User: An arginine projects from a helix in the middle of this site on the molybdopterin synthase sulfur carrier subunit from Pseudomonadota. What does an antibody Fv need to fit around it?

The target is: MITLLYFARLREALGTGQEQLAQPASVNTLGALRAHLAQRGGAWAKEMAEGRNLRAAVNQTVATADTPVSDGDEVAFFPPVTGG

The starting Fv is: VH: EVQLVESGGGLVQPGGSLRLSCAASGFTISDYLMNWVRQAPGKGLEWVGEISNEVVNGTTHYAESVKGRFTISRDDSKNSLYLQMNSLKTEDTAVYYCARFPYYDDDIDDEHQEEMPWGQGTTVTVSS VL: DIVMTQTPLSLSVTPGQPASISCKSSQSSPIYKIINDFNWVLQKPGQSPQRLIYEVSNRVSGVPDRFSGSGSGTDFTLKISRVEAEDVGVYYCMQMFKDITFGQGTKLEIK

Reply: We can compare each variant with the parent sequence, meaning the best design so far. All structures and effects on binding here are computed, not measured. H: and L: mark the antibody's heavy and light chains, and unprefixed residues are the target's. Numbering runs sequentially along each chain.

User: What does L:S29->A do in CDR-L1?

Reply: Computed binding goes down. Serine hydrogen-bonds to Q60, whereas alanine has no hydroxyl and hardly reaches it. Heavy-chain contacts also rearrange, so the lost bond may be only part of the cause. Serine stays.

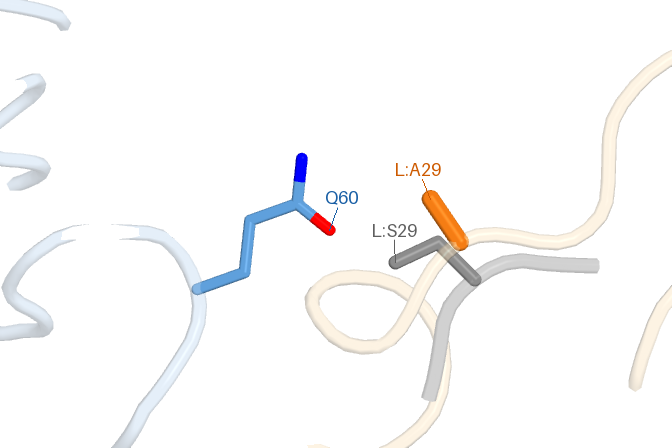
L:S29->A is shown beside Q60, with the old side chain gray, the new one orange and target residues blue. In every panel, a dashed line is a polar contact in that particular model; the description keeps to bonds found in a majority of the models.

User: And L:K98->L in CDR-L3?

Reply: This swap is predicted to be damaging. Leucine still lies against L5 and adds F7, but the salt bridge to E74 disappears, and a backbone hydrogen bond moves from Q18 to R11. Extra hydrophobic contact apparently cannot replace the charge pair.

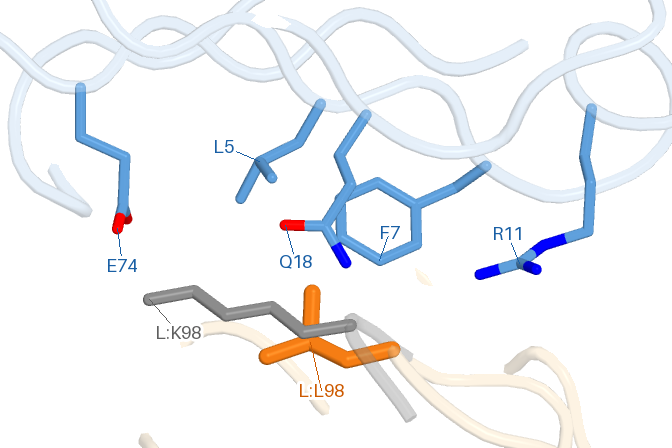
L:K98->L is shown with L5, F7, R11, Q18 and E74.

User: What about H:V56->Y in CDR-H2?

Reply: The variant is less likely to bind, by the model. Tyrosine keeps valine's contacts with T16 and W44, reaches L14 and hydrogen-bonds to W44. However, H:S52 loses its hydrogen bond to T16, suggesting that the bulky ring disturbs the loop's fit.

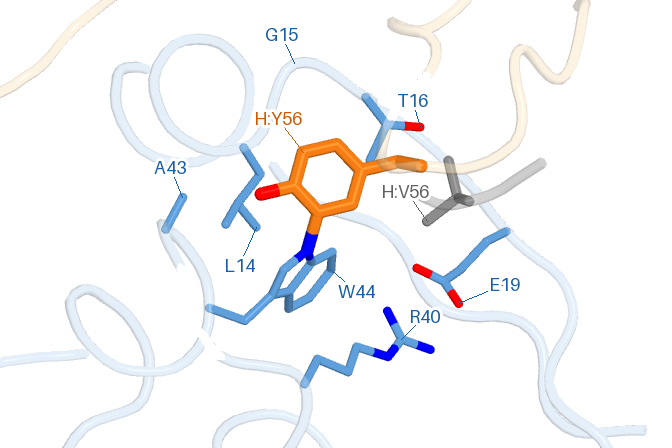
H:V56->Y appears among target residues including L14, T16 and W44.

User: How does H:F101->D in CDR-H3 fare?

Reply: Computed binding goes up. Phenylalanine has no lasting contact with the target, while aspartate forms a salt bridge with R11, the central arginine already paired with H:E50. That probably outweighs the loss of contact between L:E55 and A8. H:D101 joins the parent sequence.

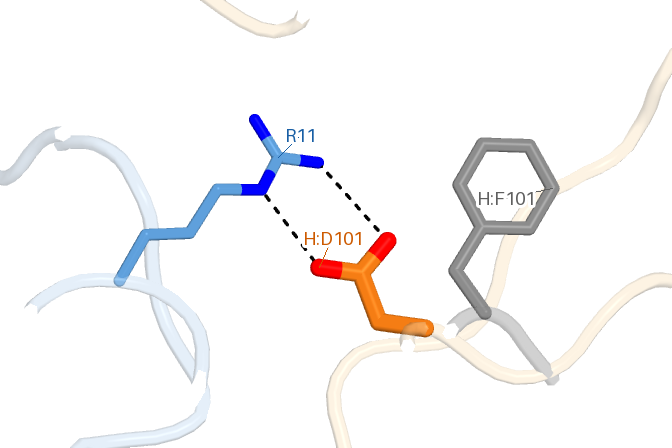
H:F101->D is shown next to R11.

User: What happens with H:N53->D in CDR-H2?

Reply: It is predicted to be damaging. Both residues rest against G15 and share a main-chain hydrogen bond with it, but only asparagine also bonds to the L14 backbone. The likely reason is that its amide can donate a hydrogen bond, which a carboxylate cannot.

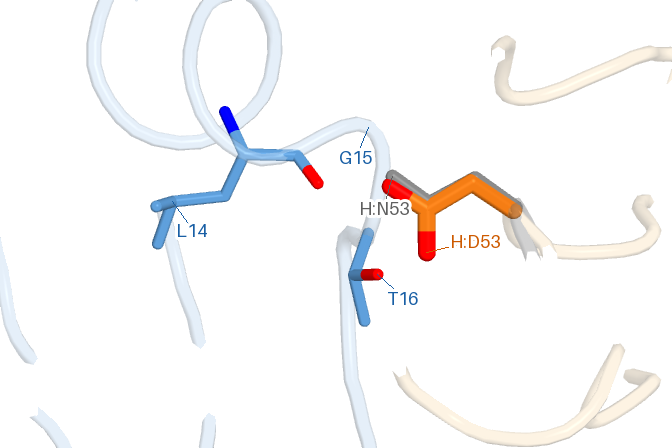
H:N53->D is shown with L14, G15 and T16.

User: And L:S29->Y?

Reply: The swap is predicted to be tolerated, with no clear gain, so serine remains. Tyrosine trades the hydrogen bond to Q60 for packing against it, while the L:D37 bond to the A8 backbone and the L:E55 salt bridge to R9 drop out. Taken with alanine, this suggests that either kind of contact with Q60 will serve.

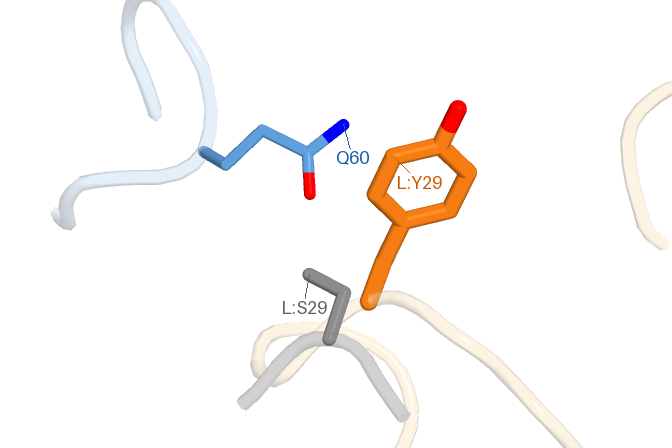
L:S29->Y appears beside Q60.

User: What does H:Q113->N do in CDR-H3?

Reply: Computed binding goes down. Neither glutamine nor the shorter asparagine touches the target consistently, so the contacts do not explain this result.

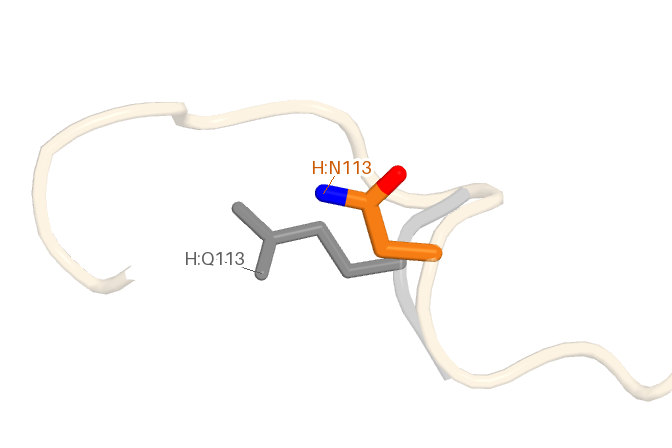
H:Q113->N is shown with no target residue near enough to draw.

User: How about L:Y32->L in CDR-L1?

Reply: By the model, this variant is less likely to bind. Tyrosine lies against F7 and hydrogen-bonds to E74 in the parent sequence, and leucine does neither. L:I31 also loses F78, and L:F97 loses its backbone hydrogen bond to R11. The ring's reach and its hydroxyl seem to help seat the light chain.

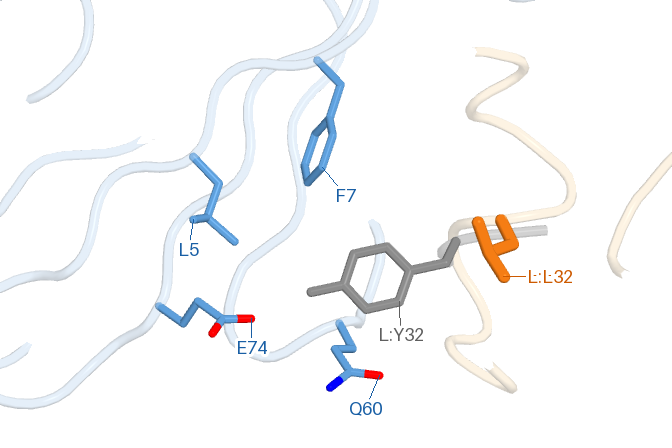
L:Y32->L is shown with L5, F7, Q60 and E74.

User: What about H:Y104->W in CDR-H3?

Reply: That is predicted to be damaging. Tryptophan covers R9, E12 and A13 as tyrosine does, but the main-chain hydrogen bond with E12 is gone. The larger ring may push the backbone out of position.

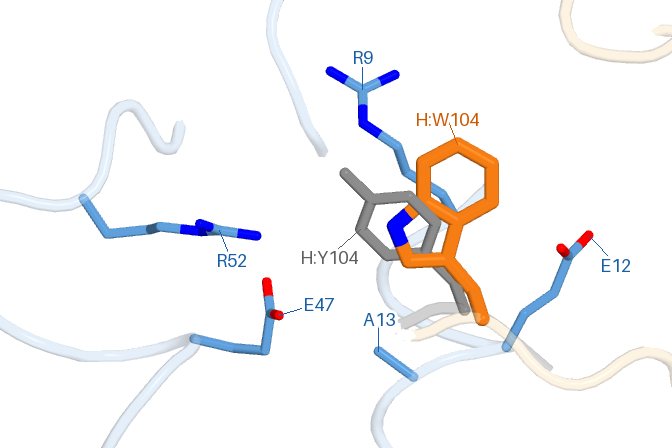
H:Y104->W appears with R9, E12, A13, E47 and R52.

User: And H:Y104->I?

Reply: Computed binding goes down. Isoleucine preserves the backbone bond and contact with E12 but gives up R9 and A13, and H:D106 loses a salt bridge to K46. Of the three residues, only tyrosine provides both broad packing and the backbone bond, which may be why it is favored.

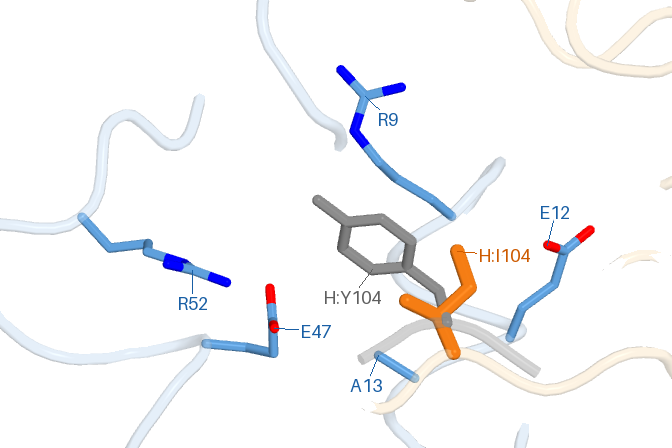
H:Y104->I appears with R9, E12, A13, E47 and R52.

User: What does the neighboring swap H:D105->G do?

Reply: It makes the Fv less likely to bind, by the model. Aspartate forms a salt bridge with K46, while glycine has no side chain to offer. Losing that pair is the simplest explanation, though glycine may also loosen the loop.

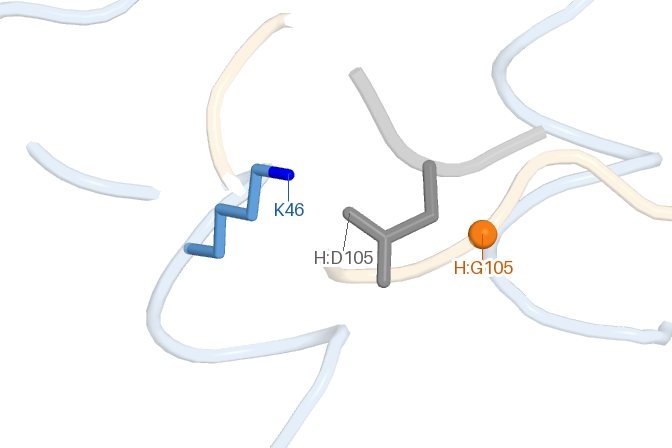
H:D105->G is shown near K46.

User: How does L:I34->E in CDR-L1 fare?

Reply: It is predicted to be advantageous and enters the parent sequence. Isoleucine sits against F78, whereas glutamate only grazes V81. L:Y32 gains contact with Q60 and A76, but H:L33 leaves R11, and L:D37 loses its packing and hydrogen bond with A8. These mixed changes do not clearly explain the gain, although nearby R55 may favor a negative charge.

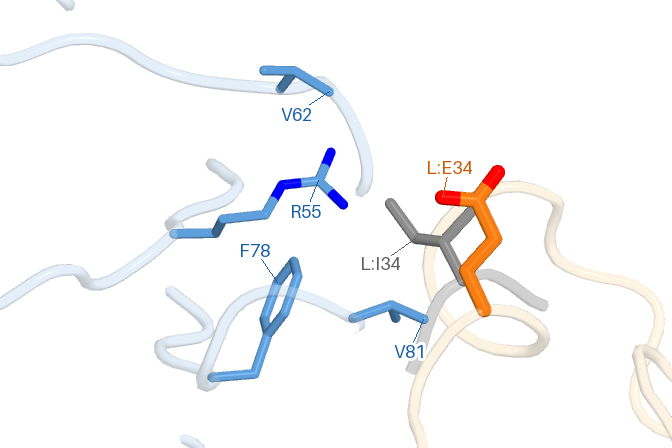
L:I34->E is shown with R55, V62, F78 and V81.

User: And L:I100->L in CDR-L3?

Reply: Computed binding is essentially unchanged, so isoleucine stays. Both isomers merely brush R11, which probably leaves their different branching with little to affect.

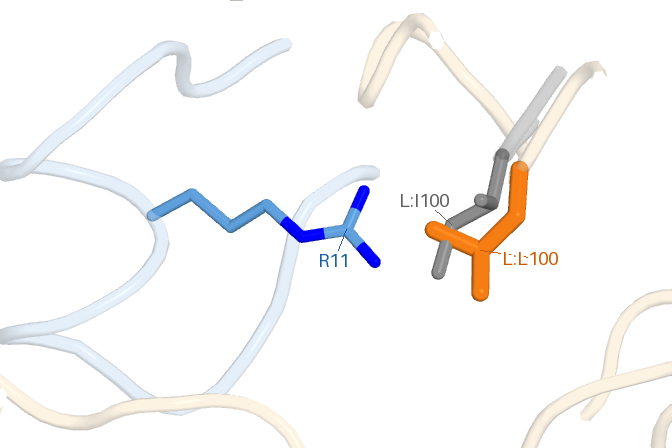
L:I100->L appears beside R11.

User: What about L:I35->H in CDR-L1?

Reply: It is predicted to be tolerated. Histidine lies against F7 and F78 just as isoleucine does. L:K98 gains a backbone hydrogen bond to R11 and L:D99 a hydrogen bond to Q18, but with no net computed benefit, the parent sequence keeps isoleucine.

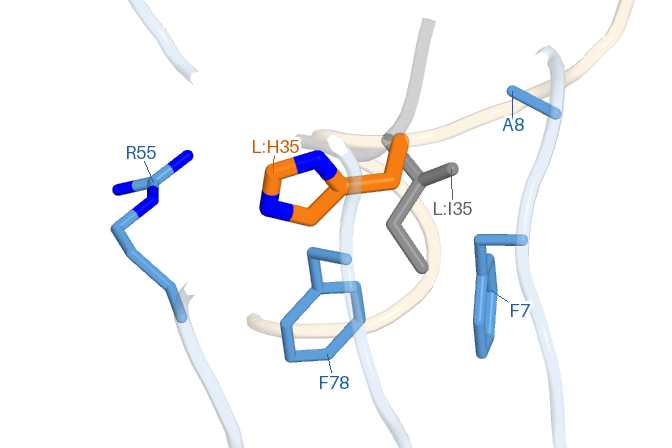
L:I35->H is shown with F7, A8, R55 and F78.

User: What happens with H:E114->R in CDR-H3?

Reply: Computed binding goes up, and the swap is kept. Glutamate makes no stable target contact, while arginine lies along R9 and forms a salt bridge with E12. L:N36 gains contact with V81, L:D37 and L:E55 meet A8, and L:E55 no longer crowds the like-charged E12. Reversing the charge plausibly improves the electrostatic balance around E12.

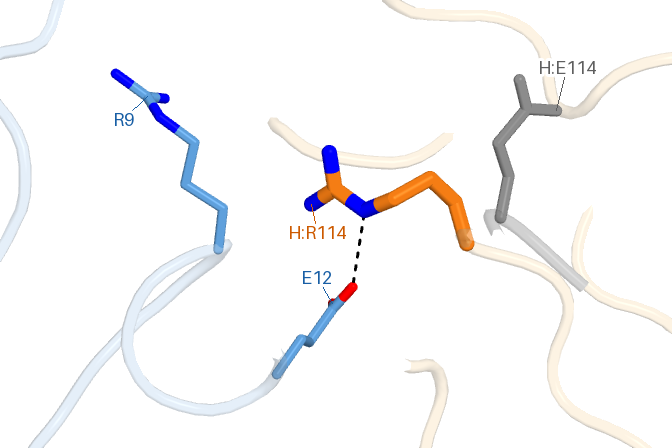
H:E114->R is shown with R9 and E12.

User: Which design comes out best overall?

Reply: The one combining H:F101->D, L:I34->E and H:E114->R. By the model, it is far more likely to bind than the start, and its interface is predicted with confidence. In this structure, L:E34 forms a salt bridge with R55.

Its sequence is: VH: EVQLVESGGGLVQPGGSLRLSCAASGFTISDYLMNWVRQAPGKGLEWVGEISNEVVNGTTHYAESVKGRFTISRDDSKNSLYLQMNSLKTEDTAVYYCARDPYYDDDIDDEHQREMPWGQGTTVTVSS VL: DIVMTQTPLSLSVTPGQPASISCKSSQSSPIYKEINDFNWVLQKPGQSPQRLIYEVSNRVSGVPDRFSGSGSGTDFTLKISRVEAEDVGVYYCMQMFKDITFGQGTKLEIK

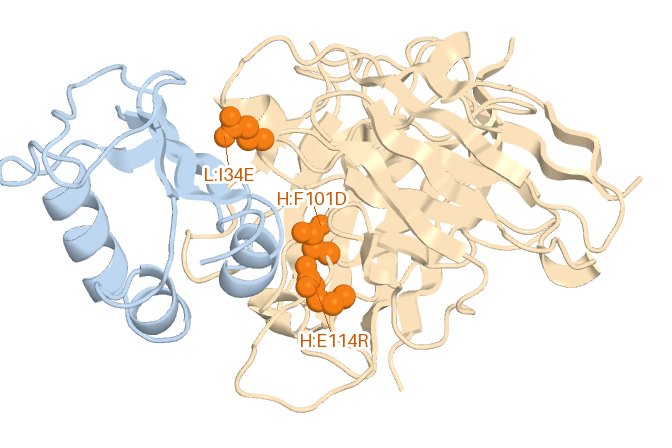
The whole complex is shown with the target pale blue, the binder pale orange and side chains that differ from the start as orange spheres.

User: So what does this target want from a binder?

Reply: The predictions favor matched charges: acids at H:50 and H:101 for R11, at H:105 through H:107 for K46 and R52, and at L:34 near R55, with arginine at H:114 for E12 and lysine at L:98 for E74.

They also favor tyrosines at H:104 and L:32, which combine packing with hydrogen bonding, an amide donor at H:53 and a compact valine at H:56. There is some freedom elsewhere: L:29 accepts serine or tyrosine against Q60, L:35 isoleucine or histidine against F7 and F78, and L:100 isoleucine or leucine.

They argue against removing salt bridges, shrinking side chains out of reach of their partners, or adding bulk at the expense of existing hydrogen bonds. Even a conservative swap away from the target, as at H:113, can lower computed binding.